Target, signal peptidase I from Pseudomonadota: MKSLKAWLAFVLMMVALRSAIADYNVVPSGSMMPTVLAGDRILVDKMAFDLRLPLTHIRLARLGEPQRGDIVTVDSRQAGELLLKRVVGLPGDVIALRDNVLTINGAAARYDPVAVAPASGDGVDDARYSDERLDGMSHLVRLAHANPGLRSSYGPVVVPPEHYLMLGDNRDDSADSRYYGFFARDELMGRTRRIAFSLDSEHGYLPRLERTGKRLDQGWQTP

Starting design, a 92-residue minibinder: SQKAKPLFLILVAKSMAFDYLMAIKNGDEEAPYFYKKFRKIVELAREYLSDGQFRKFIESNIEFLKFLREMFSDNDLVVKHIDSLIDYLRSF

Predicted complex (target, then binder):
Amino acid sequence: MKSLKAWLAFVLMMVALRSAIADYNVVPSGSMMPTVLAGDRILVDKMAFDLRLPLTHIRLARLGEPQRGDIVTVDSRQAGELLLKRVVGLPGDVIALRDNVLTINGAAARYDPVAVAPASGDGVDDARYSDERLDGMSHLVRLAHANPGLRSSYGPVVVPPEHYLMLGDNRDDSADSRYYGFFARDELMGRTRRIAFSLDSEHGYLPRLERTGKRLDQGWQTP
Amino acid sequence: SQKAKPLFLILVAKSMAFDYLMAIKNGDEEAPYFYKKFRKIVELAREYLSDGQFRKFIESNIEFLKFLREMFSDNDLVVKHIDSLIDYLRSF
Repeated sequence: MKSLKAWLAFVLMMVALRSAIADYNVVPSGSMMPTVLAGDRILVDKMAFDLRLPLTHIRLARLGEPQRGDIVTVDSRQAGELLLKRVVGLPGDVIALRDNVLTINGAAARYDPVAVAPASGDGVDDARYSDERLDGMSHLVRLAHANPGLRSSYGPVVVPPEHYLMLGDNRDDSADSRYYGFFARDELMGRTRRIAFSLDSEHGYLPRLERTGKRLDQGWQTP
Repeated sequence: SQKAKPLFLILVAKSMAFDYLMAIKNGDEEAPYFYKKFRKIVELAREYLSDGQFRKFIESNIEFLKFLREMFSDNDLVVKHIDSLIDYLRSF
């Protein structure tokens, strides 16, 4: 009997604590395809970078720094909305894209084609998916090669102090740093390493059970 | 308010300790990340709180860990790490 009351109090306390330091965001767009799909509910670690008082903009302390490859929720002043993008450029990095080939500090990423298309579907006839690898960063990207976006070549640019260059994994269908410029560190609200659950908005909101609890920080894993 | 900061830090530390211990229990490779965050919150509390507030922060977190120790008493690995966290908190 004592342990039941203690369990209930513990559960309620943990729910309250989790709601203050974590978030579950619905992903509204495909800019992070194929890594994150529209309809995914992502777990946002709001303590990855800063300790902030709830419901305020007051930062008590820096807890950690964004790392290359992090998937980050950005409260963008320039976009006027929350964005979900990948950290590609850290302060001091020289970033360039040439025909969708990413270069960081003069080193070009390697691209290994993926034979099995992700569940995201085919947005264009000749879109392709590759494992983009550079400096320990490994993740799928969606690349259009018949009609690449206007920003498939970009830079070179140098990332300023306290700023980050963010790209979507859906390279030719992402409004990211190529449009908005660098994002200030204080705009980075949290890091996502897991999908909580996912609903397929295009097919009657049926659950995508294979995505439940899926980790996003392990790079591409060959079957 | 001034009361919000001590209560918030106490709650955040409890959450990080719990995340650490669940990562240990489940063999999650993120365990070191949560441990580092827990230790950083304790250091911030030491800097931010008065001596009396910090003592309460420490006592509150030790009592929470003792509650978890009872709850997970049949898991020797979790208990070992709970005792390690208690020892750390007692070092202040």

The site on the target combines a hydrophobic helix (W7, F10, M13, M14, L17), a nonpolar patch of strands and loops (M47, L51, L53, L60), and charged residues including R18, D45, R193, R194 and R215. The binder meets it with three helices and a loop. Nothing here is measured in a lab: every structure is predicted, and each effect is judged from the computed interface. Each mutant is compared with the parent sequence, meaning the best design so far, and all substitutions are in the binder.

Q: In the binder's first helix, V12 rests against target M47 and L51. What does V12→N do?

A: Computed binding goes down, and the parent sequence stays. The mutant cannot be placed reliably on the target. A polar amide is probably a poor match for methionine and leucine side chains, which offer little to replace its hydrogen bonds to water.

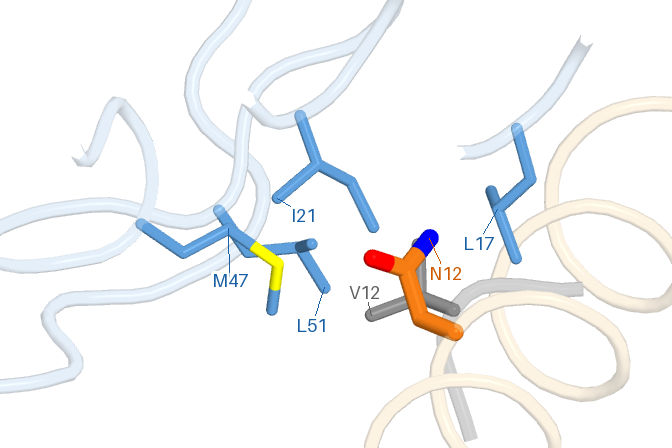
V12→N near target L17, I21, M47 and L51, with the old side chain gray, the new one orange and target residues blue. Only one of the repeated predictions is pictured each time, with dashes for its possible hydrogen bonds; the description keeps to bonds found in a majority of the models.

Q: Binder loop residue E29 forms a salt bridge with target R215, and Y33 in the second helix hydrogen-bonds to target D45. How does E29→H + Y33→W fare?

A: The pair is expected to hurt and is dropped. No dependable pose emerges. Histidine lacks the negative charge and tryptophan lacks the hydroxyl, so either loss could be responsible.

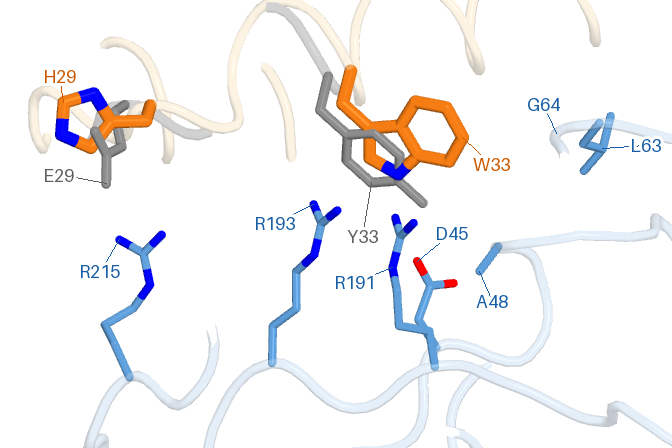
E29→H + Y33→W with target residues including D45, R191, R193 and R215.

Q: K5, early in the binder's first helix, lies against target L60. What follows from K5→I?

A: Computed binding goes up, and I5 joins the parent sequence. Isoleucine keeps the contact with target L60 and adds L53, plausibly because a branched hydrocarbon suits these leucines better than a charged lysine. The gain comes even though the model loses binder D28's salt bridge to target R194 and binder M71's contact with target F10.

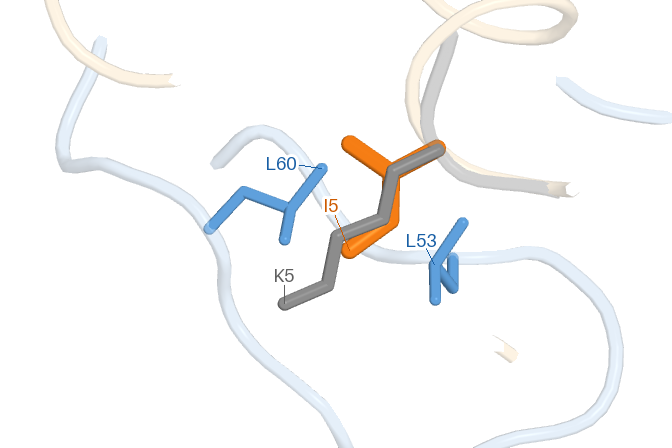
K5→I beside target L53 and L60.

Q: E70 in the binder's third helix only grazes target M1 and K2. What is the effect of E70→D?

A: Computed binding is about the same, so E70 is retained. The shorter aspartate has no consistent partner, and binder S15 loses contact with target L17. Trimming a peripheral side chain while keeping its charge seems to matter little.

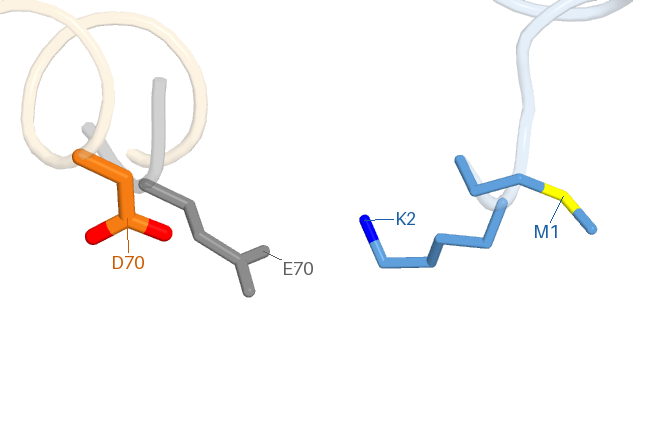
E70→D with target M1 and K2.

Q: Binder L11, in the first helix, contacts target L17, while binder Y33 hydrogen-bonds to target D45. What happens with L11→V + Y33→W?

A: Computed binding goes down sharply, and neither substitution is kept. The modelled complex is too uncertain to show new contacts. Both mutants carrying W33 have done poorly, which casts suspicion on replacing the tyrosine, but neither tests that change alone.

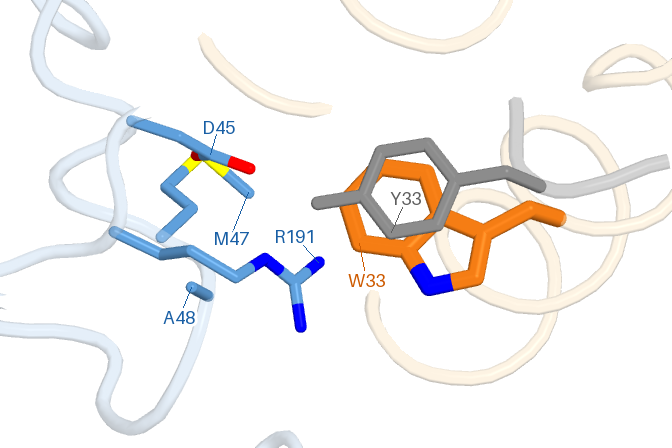
Y33→W among target D45, M47, A48 and R191.

Q: F8 in the binder's first helix nestles among target L51, R52, L53, P54 and L60, and binder L11 meets target L17. How does F8→V + L11→W compare with the parent sequence?

A: It is expected to hurt badly and is set aside. There is no trustworthy pose to inspect. Valine may be too small to cover the surface under the phenyl ring, tryptophan may crowd the target helix, or both.

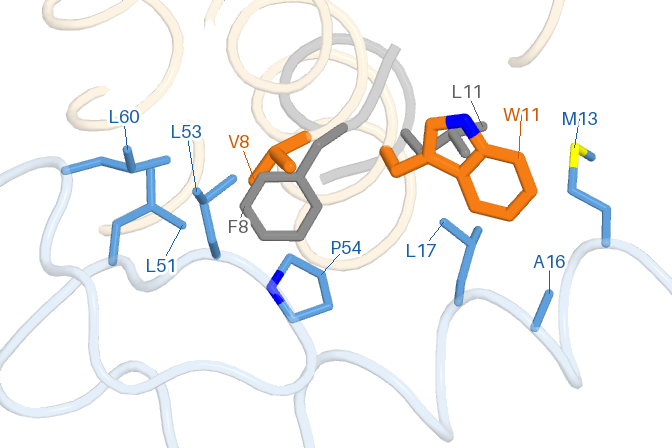
F8→V + L11→W with target residues including M13, L17, L51, L53 and L60.

Q: In the binder's second helix, K40 brushes target R62 and L63. What does K40→Q do?

A: This substitution is expected to help and is carried forward. Glutamine settles against target L63 and hydrogen-bonds to its backbone, although binder Y48 loses its hydrogen bond to the backbone of target L60. The new bond is a likely source of the gain, and removing a positive charge near target R62 may contribute.

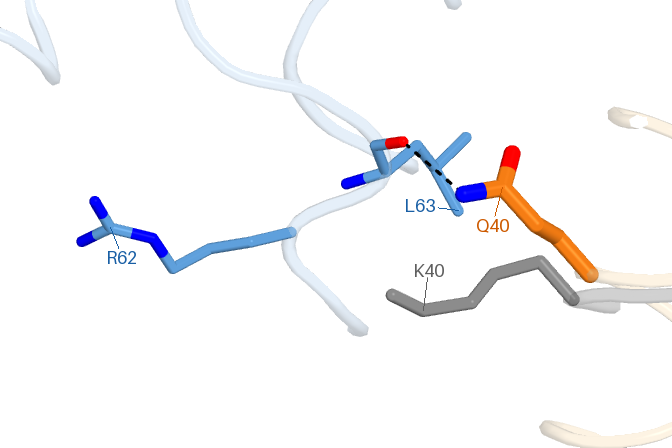
K40→Q next to target R62 and L63.

Q: Binder V12 sits against target M47 and L51, and binder Q40 now bonds to the backbone of target L63. What comes of V12→L + Q40→R?

A: Computed binding goes down a long way, leaving the parent sequence unchanged. Leucine keeps valine's partners and also reaches target I21, but arginine gives up the backbone bond and only skims target A61, R62 and L63. Binder I41 also loses contact with target M47 and L51. A salt bridge from binder E30 to target R194 and the return of binder Y48's hydrogen bond do not compensate. The larger leucine may displace I41, or arginine may fit poorly near target R62, but the two effects cannot be separated.

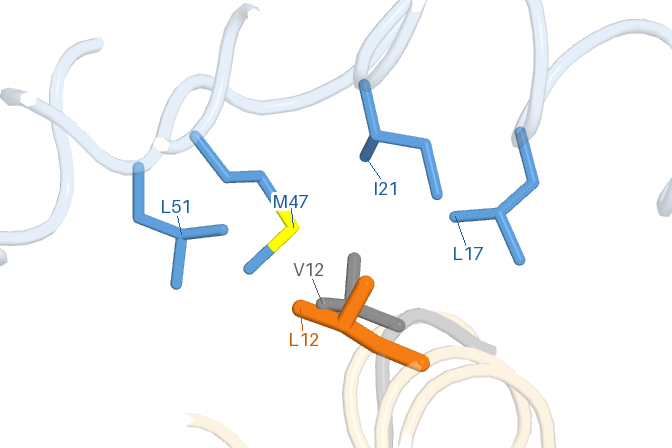
V12→L with target L17, I21, M47 and L51.

Q: A turn apart on the binder's first helix, L11 touches target M13 and L17, and S15 touches target L17. What is the result of L11→G + S15→V?

A: Computed binding goes up, and both substitutions enter the parent sequence. Glycine hardly reaches target L17, whereas valine lies against target M14, L17 and I21. Better nonpolar coverage from position 15 may outweigh the lost leucine contacts, though neither change is tested alone. A large side chain at position 11 is evidently dispensable in this combination.

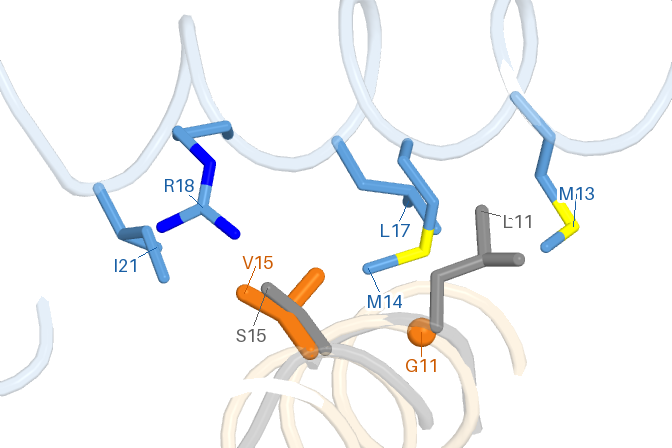
L11→G + S15→V alongside target M13, M14, L17, R18 and I21.

Q: L68, in the binder's third helix, touches target F10 in the starting design but has no consistent contact in the current parent sequence. What does L68→A do?

A: Computed binding holds roughly level, and L68 stays. Alanine makes no lasting contact either, suggesting that this position contributes little to the interface here.

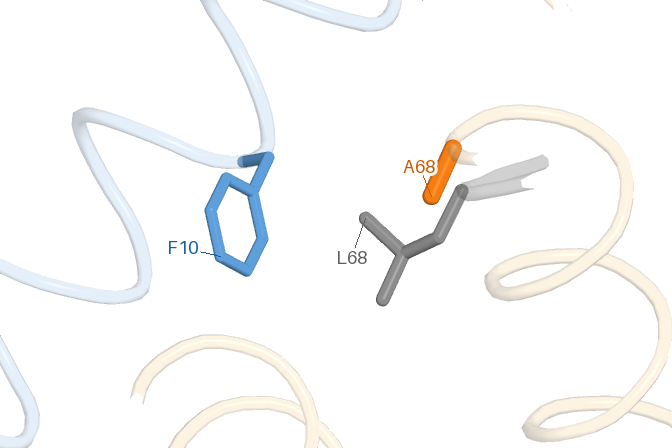
L68→A near target F10.

Q: Binder F8 now contacts target I21 as well as L51, R52, L53, P54 and L60. How does F8→D fare?

A: It is expected to hurt severely, so F8 remains. The prediction finds no convincing placement for the mutant. This single substitution points directly at position 8: aspartate probably both removes broad ring packing and puts a charge against a mostly nonpolar surface.

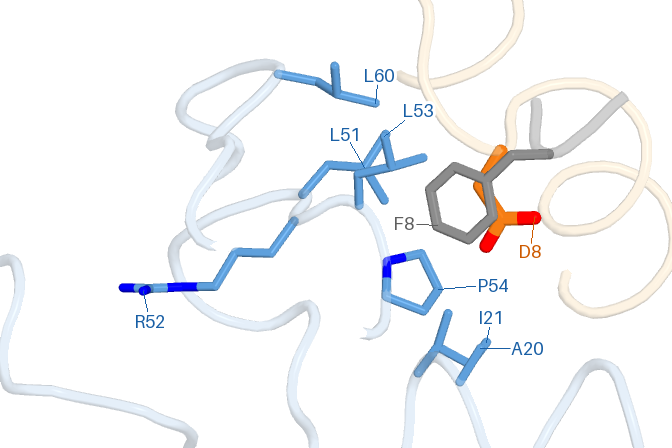
F8→D, overlaid on the parent sequence's pose, with target residues including I21, L51, L53, P54 and L60.

Q: Binder L44 in the second helix contacts target A61, and binder F64 in the third contacts target F10. What happens with L44→V + F64→V?

A: The pair is expected to help, and this mutant becomes the parent sequence. V44 meets target L51 instead of A61, V64 keeps only a glancing contact with target F10, and binder V12 gains target I21. Smaller side chains may let the helices seat better, although the contacts do not reveal which substitution matters.

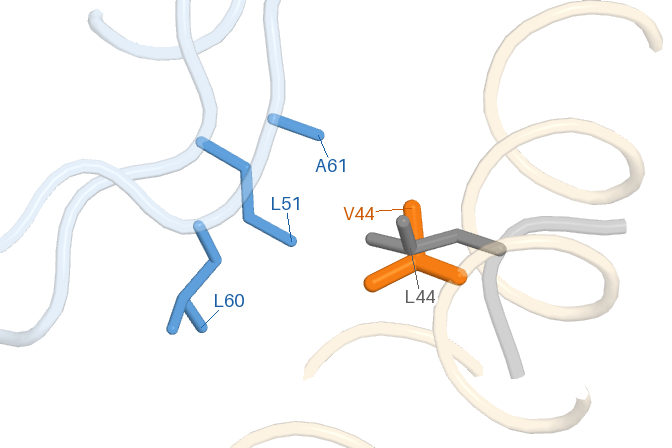
L44→V with target L51, L60 and A61.

Q: In the binder's first helix, L9 lightly touches target L51 and L60, while V12 rests on target I21 and M47. What follows from L9→W + V12→R?

A: Computed binding goes down steeply, and the mutant is discarded. Its pose is unreliable. A long, charged arginine among nonpolar side chains is a plausible cause, in line with V12→N, but the bulky tryptophan could share the blame.

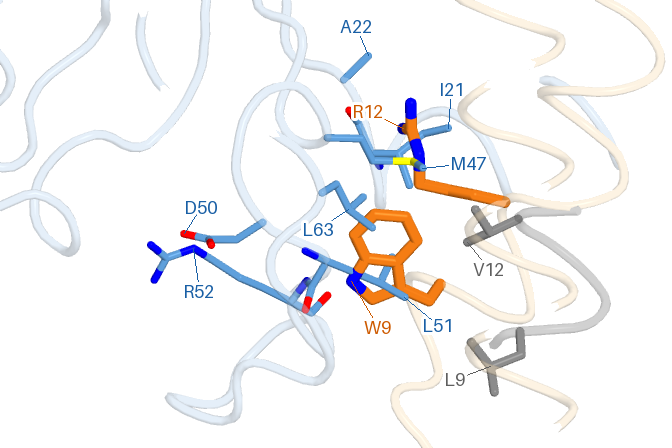
L9→W + V12→R, overlaid on the parent sequence's pose, with target residues including I21, M47, L51 and R52.

Q: Binder F8 covers target L51 through P54 and L60, and binder V12 meets target I21 and M47. What is the effect of F8→M + V12→E?

A: This combination is expected to hurt greatly and is not adopted. New contacts cannot be assigned with confidence. Methionine is hydrophobic but lacks the flat ring, and glutamate would bring charge into a nonpolar spot, so either could contribute.

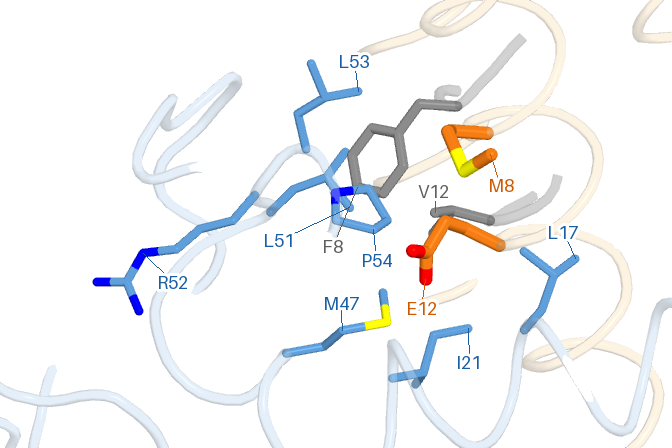
F8→M + V12→E with target residues including I21, M47, L51, L53 and P54.

Q: K14, in the binder's first helix, just reaches target M13 and M14. What does K14→F do?

A: Computed binding goes down, so K14 is kept. Yet phenylalanine lies against target F10, M13 and M14, and binder I41 gains target L63. These contacts do not explain the loss, and they show that extra hydrophobic contact need not improve a prediction.

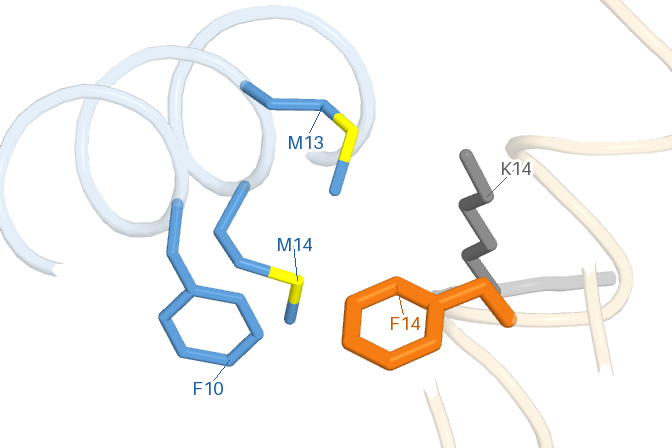
K14→F beside target F10, M13 and M14.

The best design overall carries K5→I + L11→G + S15→V + K40→Q + L44→V + F64→V. Its computed binding is far above that of the starting design, and its interface is predicted with confidence.

Final sequence: SQKAIPLFLIGVAKVMAFDYLMAIKNGDEEAPYFYKKFRQIVEVAREYLSDGQFRKFIESNIEVLKFLREMFSDNDLVVKHIDSLIDYLRSF

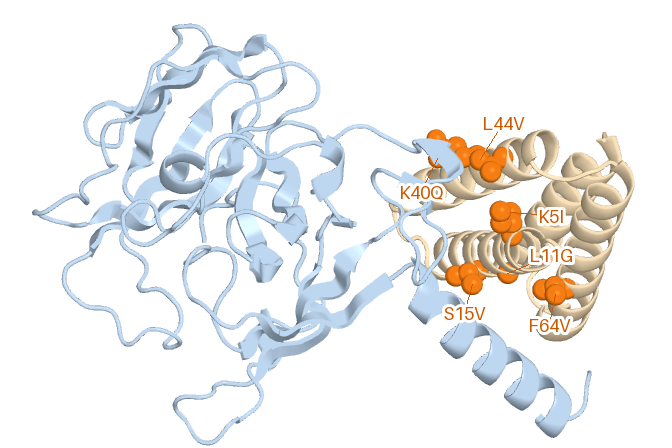
The final complex, with the target pale blue, the binder pale orange and side chains that differ from the start as orange spheres.

For this target, the predictions favor a nonpolar face on the binder's first helix. That means isoleucine at position 5 for target L53 and L60, phenylalanine at 8 across target L51 through P54, and compact valines at 12 and 15 around target I21. V15 is favored together with G11, just as V44 is together with V64. Binder F18, F67 and M71 cover the target helix around W7 and F10, though no mutant tests them.

Around this core, the favored design has a neutral amide at position 40 for the backbone of target L63 and tyrosine at 33 for target D45. Binder D19, D28, E29 and E30 pair with target R18, R194, R215 and R193 respectively, although their individual contributions are unknown.

The predictions argue against aspartate at position 8, asparagine at 12 and phenylalanine at 14. Less directly, because the evidence comes from paired substitutions, they also disfavor other replacements of the F8 ring, larger or charged residues at 12, tryptophan at 33 and arginine at 40.